# Changes to a minibinder against a DUF302 domain-containing protein

The target was a DUF302 domain-containing protein from Pseudomonadota.

Target sequence: MIQELHVQHVEHVTTQSFEKVVAAFEDAVGSIDEVGWPALPGSAHDEGEFRSRVEKHLGPSGFTRFLTLDHGDWLKLYGQDAKVMMYTLGNPLIAITMLRHDIRAGLNVPVRLVIYCDETSATTRLAYDVPSTLMSNIADEACLAAARSLDAKLAALAEQVTGTTA

Starting binder sequence: SFFSLLPNSRKTDEPEVRYYASKLRRKLLQTGGNVSRETLLEAARAFAKSKDPEARAKGEEFLADPGGYTPEERLEFAMFAAQFVAN

In silico complex, binder last:
Amino acid sequence: MIQELHVQHVEHVTTQSFEKVVAAFEDAVGSIDEVGWPALPGSAHDEGEFRSRVEKHLGPSGFTRFLTLDHGDWLKLYGQDAKVMMYTLGNPLIAITMLRHDIRAGLNVPVRLVIYCDETSATTRLAYDVPSTLMSNIADEACLAAARSLDAKLAALAEQVTGTTA
Amino acid sequence: SFFSLLPNSRKTDEPEVRYYASKLRRKLLQTGGNVSRETLLEAARAFAKSKDPEARAKGEEFLADPGGYTPEERLEFAMFAAQFVAN
Repeated sequence: MIQELHVQHVEHVTTQSFEKVVAAFEDAVGSIDEVGWPALPGSAHDEGEFRSRVEKHLGPSGFTRFLTLDHGDWLKLYGQDAKVMMYTLGNPLIAITMLRHDIRAGLNVPVRLVIYCDETSATTRLAYDVPSTLMSNIADEACLAAARSLDAKLAALAEQVTGTTA
Repeated sequence: SFFSLLPNSRKTDEPEVRYYASKLRRKLLQTGGNVSRETLLEAARAFAKSKDPEARAKGEEFLADPGGYTPEERLEFAMFAAQFVAN
């Protein structure tokens, strides 16, 4: 089966340097990927211990990184001097508010986000797809309401990091 | 993170220093210490512009020997640079 979804794509545009925006993002978002996310659930004995361990790796935004991909590093091999960082970020304690209602939300948590430099305009861009619109195929209202709450948190992070509104 | 818990972690408010510190931490974790010369030169150029006298001196020192980077010298600089974290 193939479904077509209407997705809202957000892009923040700032004159701050790529390095400054990346540093601000990585200050605001924890780094659970540095300790190995897959190992964390297997070592917790119960829900309370799991919550405690997750909370230790959250940044001030309430998010943590699950994946960091520096596309710029390998693009140099193809002759491109491009600045592009891709992340997946989230919080299992937020994700459960969607997944407990519909496990199909698992495609879209953690969320994907890119920070890149647009050389033509000399601007740094931060972009993501709005989570609730990626989940528009889900009928469960509690799941969608939780996804809209995630939308707001992600928008707030983007505004803080870039100093702009979309 | 592992590096932010080391006895030698160093605070900075300079974004470019933090950017390269974070990049080098990822490289050290991913490669087990085998960080490319090109990556280290990029980091050293950023460090050489730092307001932190020790970061500046280390960046300048690394840049001053354009052909003499042994594996040990590369690792030593990478480990030093990776210590820098946000306040």

All complexes were computer models, and the binding outcomes drawn from them were predictions rather than measurements.

## Round 1: P15R and E42W

The binder's P15, in helix 1, rested against target K20, and its E42, in helix 2, formed a salt bridge with target K76. With arginine and tryptophan in their places, predicted binding was reduced. The variant could not be reliably placed on the target, and neither change could be blamed alone. The starting design remained the parent.

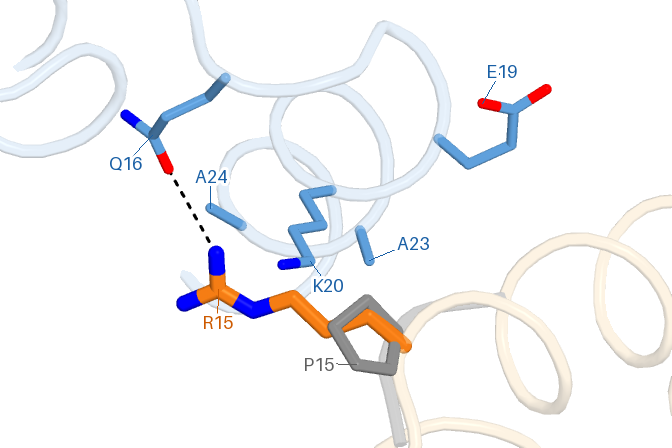
P15R near target E19, K20 and A23, with the old side chain gray, the new one orange and target residues blue. The close-ups each come from a single predicted structure, whose polar contacts are dashed; the text goes by what most predictions agree on, which may be fewer bonds.

## Round 2: P15Y

The same proline, beside target K20, became tyrosine. This design ranked higher and became the parent. The tyrosine lay against target E19, K20 and A23, suggesting that its broad ring covered surface beyond proline's reach. Binder R26 also gained a salt bridge to target D70 and no longer sat near the positive target R65.

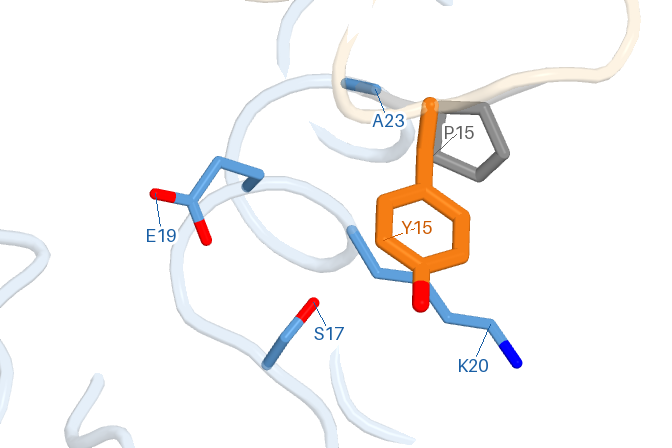
P15Y with target S17, E19, K20 and A23.

## Round 3: R26W and E42R

Tryptophan replaced binder R26, which paired with target E26 and D70 and touched T68. Arginine replaced binder E42, which bridged to target K76 near D73. The variant came out far behind in the prediction and was dropped. Its placement was uncertain, but giving up complementary charges at both sites was a plausible cause.

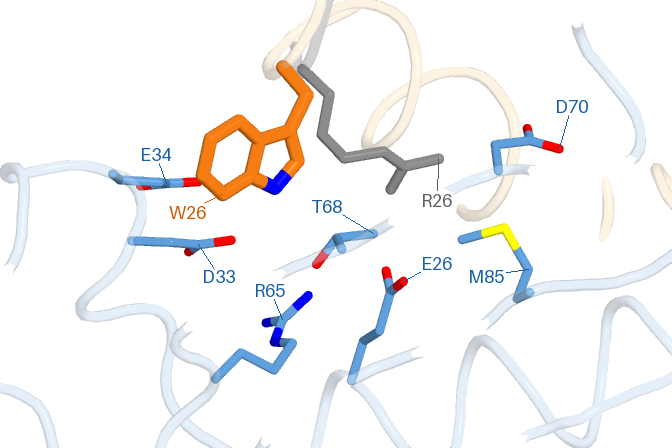
R26W overlaid on the parent's pose, near target E26, R65, T68 and D70.

## Round 4: R25N

Binder R25, in helix 1, lay along target E34 and formed a salt bridge with it. Changing it to asparagine was expected to reduce affinity, so arginine stayed. The shorter, neutral side chain kept no lasting target contact, probably lacking both the reach and the charge to hold the glutamate.

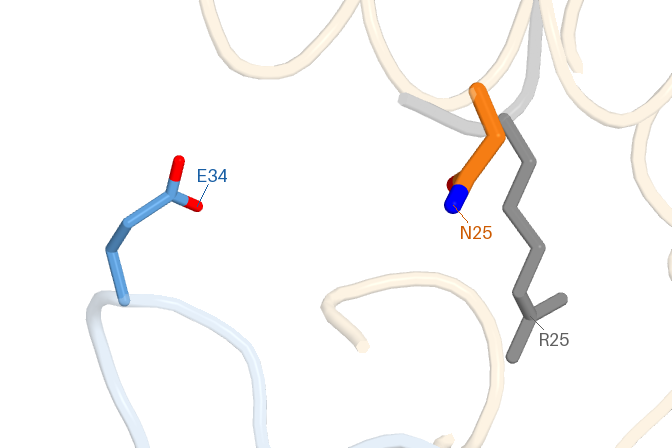
R25N beside target E34.

## Round 5: R18D

Aspartate reversed the charge of binder R18, a helix 1 residue paired with target D27. The predicted effect was strongly negative, and the parent was kept. No dependable binding geometry emerged, though an acid facing another acid would likely turn attraction into repulsion.

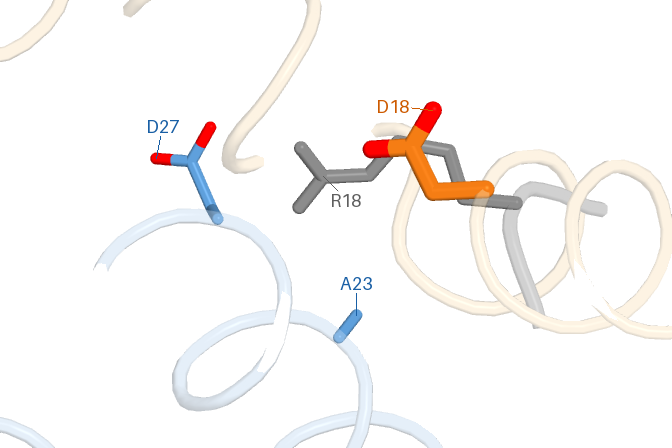
R18D with target A23 and D27.

## Round 6: F3V

Binder F3, a loop residue that only grazed target E34, became valine. Predicted binding was essentially unchanged, and the change was not kept. Valine brushed the same residue, suggesting that neither side chain contributed much.

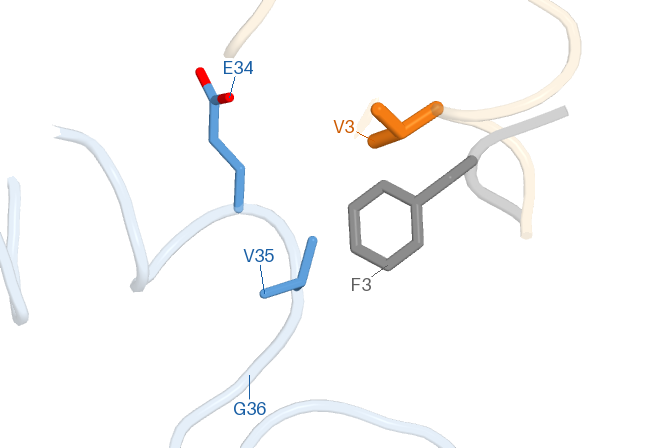
F3V near target E34, V35 and G36.

## Round 7: K23N

In helix 1, binder K23 formed salt bridges with target D70 and D73, close to the like-charged target K76. The asparagine variant ranked lower and was set aside. Asparagine made only faint contact with target D70, and binder R26 lost its bridge to target E26. Lysine's attraction to the acids apparently outweighed any nearby repulsion.

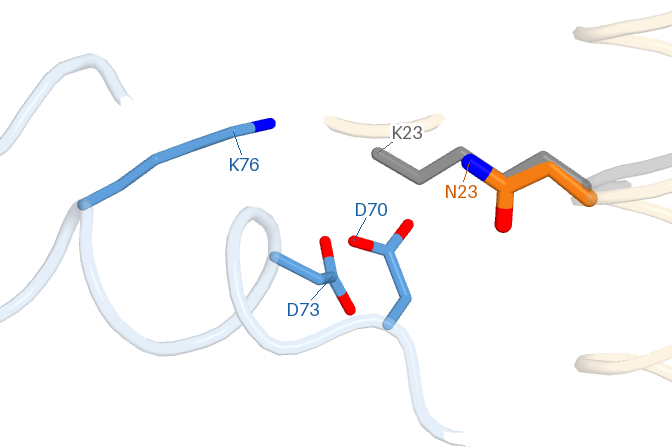
K23N with target D70, D73 and K76.

## Round 8: S22R and K27Y

Both changes fell in helix 1, where binder S22 hydrogen-bonded to target E26 and binder K27 paired with target D73. Predicted binding was improved, making this the new parent.

Binder R22 formed a salt bridge with target D27, lay across target E26 and D27, and hydrogen-bonded to the backbone of target A23. Binder Y27 hydrogen-bonded to target D73, while binder R26 lost its bridge to target D70 and again neared target R65. Arginine's length and charge seemed suited to this acidic stretch, but the round did not separate the changes.

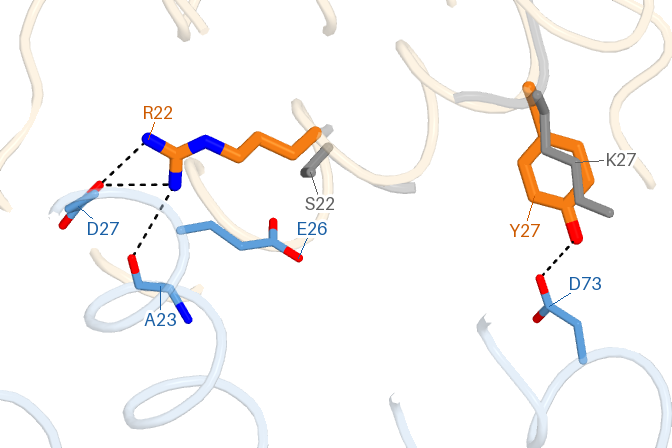
S22R and K27Y with target A23, E26, D27 and D73.

## Round 9: A81V

Binder A81, in helix 4, had no persistent contact with the target. Valine there came out ahead in the prediction and was carried forward. It did not engage the target either, although binder N87 now touched target D27 and binder R25 no longer nestled against target E34. The bulkier side chain may have adjusted the binder's own packing, but the contacts did not clearly explain the gain.

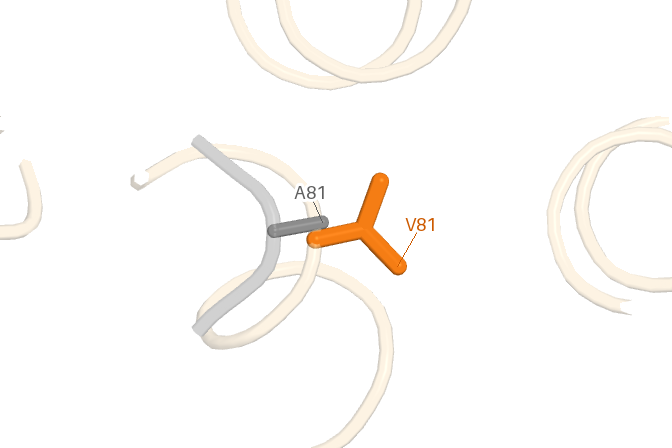
A81V, with no target residue near enough to show.

## Round 10: L41E and P71E

Glutamate replaced binder L41 in helix 2 and P71 in helix 4, neither of which held on to the target. The variant ranked about level with the parent, which was retained. Neither glutamate found a steady target partner, which probably explained the tolerance.

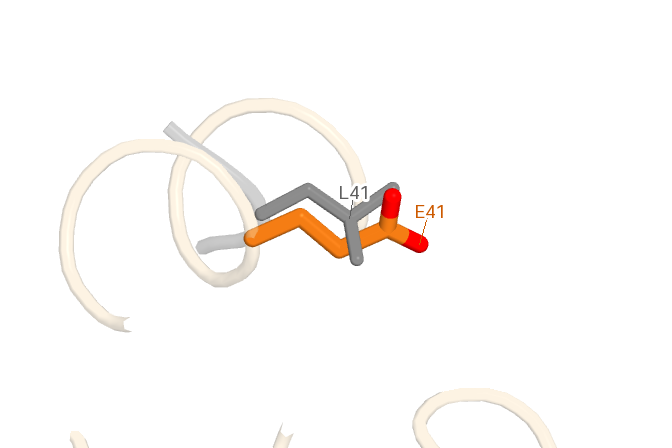
L41E, with no target residue in range.

## Round 11: Y27H and E38Q

Binder Y27 touched and hydrogen-bonded to target D73, while binder E38, in helix 2, leaned on target K76 in a salt bridge. Substituting histidine and glutamine reduced predicted binding, and both were discarded.

Histidine kept the hydrogen bond, but glutamine only skimmed target K76. Binder R26 regained its bridge to target D70, and binder N87 lost its packing against target D27. The missing charge, the smaller ring or both could have been responsible.

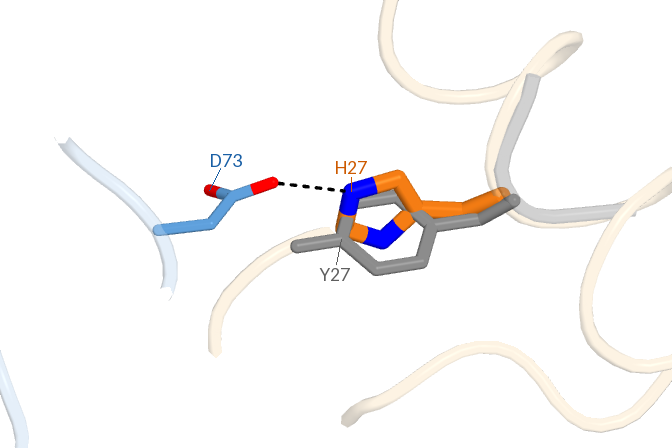
Y27H beside target D73.

## Round 12: Y15V

Valine replaced binder Y15, which in this parent covered target E19 and K20. The design ranked far lower, so tyrosine stayed. Valine reached only target K20, and binder R25 settled back against target E34. Like the original proline, valine seemed too small to span the surface that the ring covered.

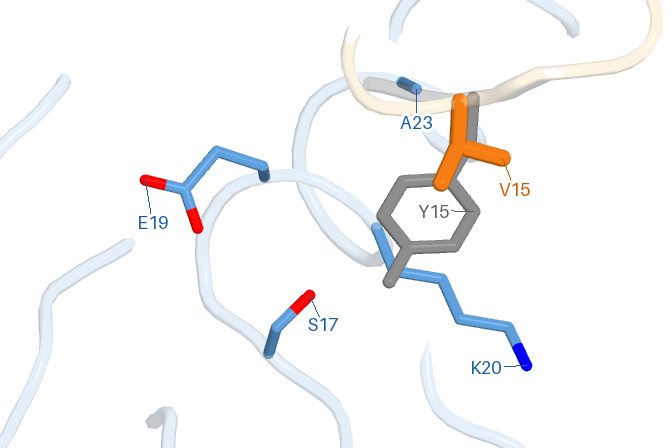
Y15V with target S17, E19, K20 and A23.

## Round 13: F3W and N87L

In the binder's loops, F3 lightly touched target E34, and N87 lay against target D27 with a hydrogen bond. Changing them to tryptophan and leucine had a roughly neutral predicted effect, and the parent stood. Tryptophan made no stable target contact, while leucine touched target D27 without the hydrogen bond. That bond appeared dispensable, unless the changes offset each other.

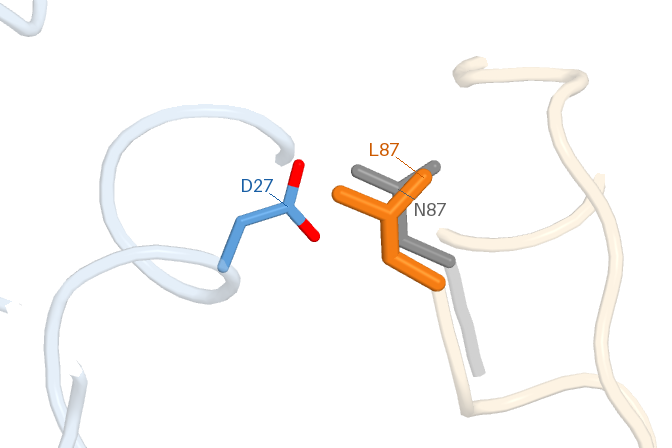
N87L beside target D27.

## Round 14: Y27R

Binder Y27, resting on target D73 and hydrogen-bonded to it, became arginine. The variant fell behind in the prediction and was not kept. Arginine formed a salt bridge with target D73, but binder K23 lost its bridge to target D70 and moved away from target K76. Binder E42 also lost its bridge to that lysine. The new charge pair may have come at the expense of its neighbors.

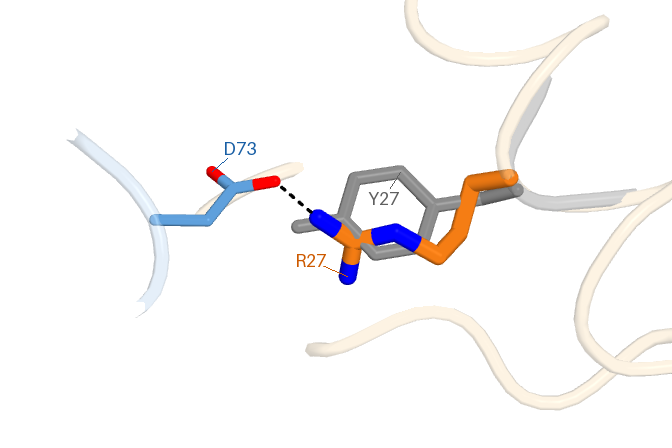
Y27R beside target D73.

## Round 15: E60R

Binder E60, in helix 3, lacked a regular target partner. Reversing its charge with arginine left predicted binding about the same, and glutamate was retained. Arginine found no partner either, so this position probably lay outside the interface.

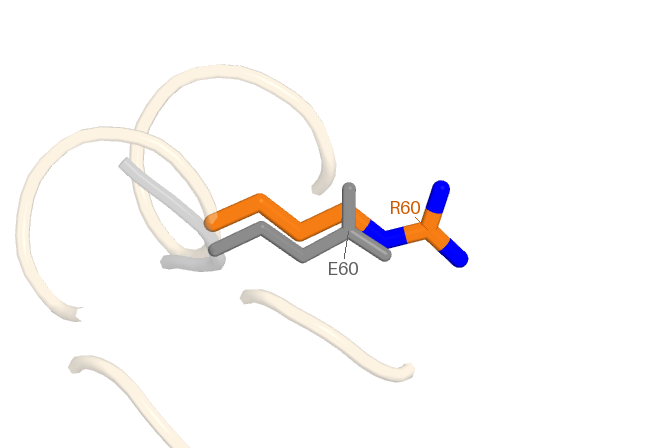
E60R, with no target residue close enough to appear.

## Round 16: R22S and E38D

Binder R22, which engaged target A23, E26 and D27, reverted to serine, and binder E38, paired with target K76, was shortened to aspartate. Together they were expected to reduce affinity sharply, and neither was adopted.

Serine hydrogen-bonded to target E26, aspartate had no consistent target contact, and binder N87 no longer rested on target D27. Lost reach may have mattered at both changed sites, though their shares could not be separated.

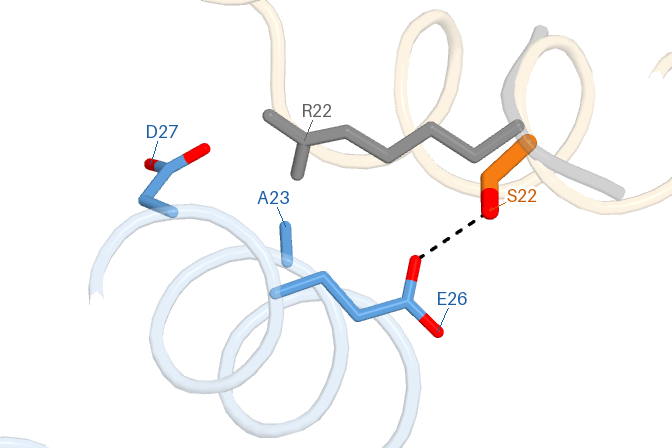
R22S with target A23, E26 and D27.

## Round 17: R18A

Binder R18, still bridged to target D27, was trimmed to alanine. Predicted binding was greatly reduced, so arginine remained. Alanine did not engage the target, binder N87 lost its packing on target D27, and binder E16 approached the like-charged target E19. Since a neutral replacement was very costly, as the acidic one had been, the salt bridge itself probably mattered.

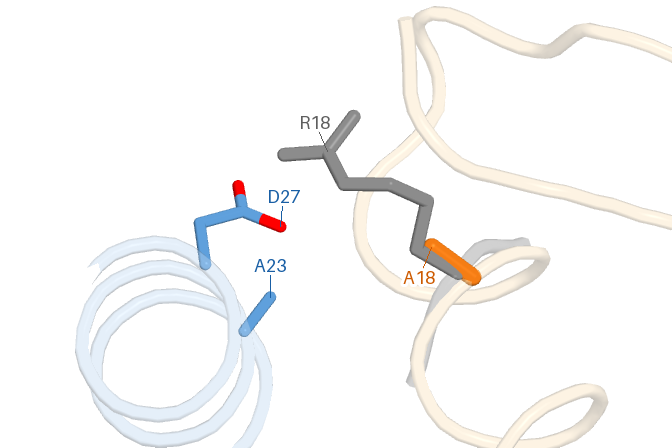
R18A with target A23 and D27.

## The final design and what the predictions favored

The best design came from round 9. It carried P15Y, S22R, K27Y and A81V, ranked far higher than the start, and had a confidently modeled interface.

Final binder sequence: SFFSLLPNSRKTDEYEVRYYARKLRRYLLQTGGNVSRETLLEAARAFAKSKDPEARAKGEEFLADPGGYTPEERLEFAMFVAQFVAN

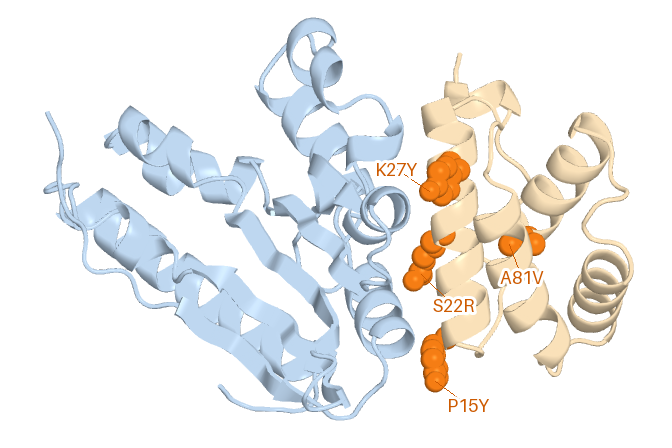
The final complex, with the target pale blue, the binder pale orange and side chains that differ from the start as orange spheres.

The predictions favored a binder whose helix 1 presented long, positive side chains to a largely acidic surface. Binder R18 and R22 paired with target D27, binder K23 with target D70 and D73, binder R25 with target E34, and binder R26 with target E26. From helix 2, binder E38 and E42 supplied the opposite charge for target K76, although both were changed only alongside other positions.

Aromatic rings complemented these charges. Tyrosine was preferred at binder position 15, over target E19 and K20, and it ranked above arginine at position 27, beside target D73. Binder Y19 lay on target F18, E19 and V22, and binder L29 on target E34, but neither was varied. Valine was favored at binder position 81 for unclear reasons.

The predictions argued against small side chains at binder position 15, against removing or reversing the charge at 18, and against short, neutral replacements at 23 and 25.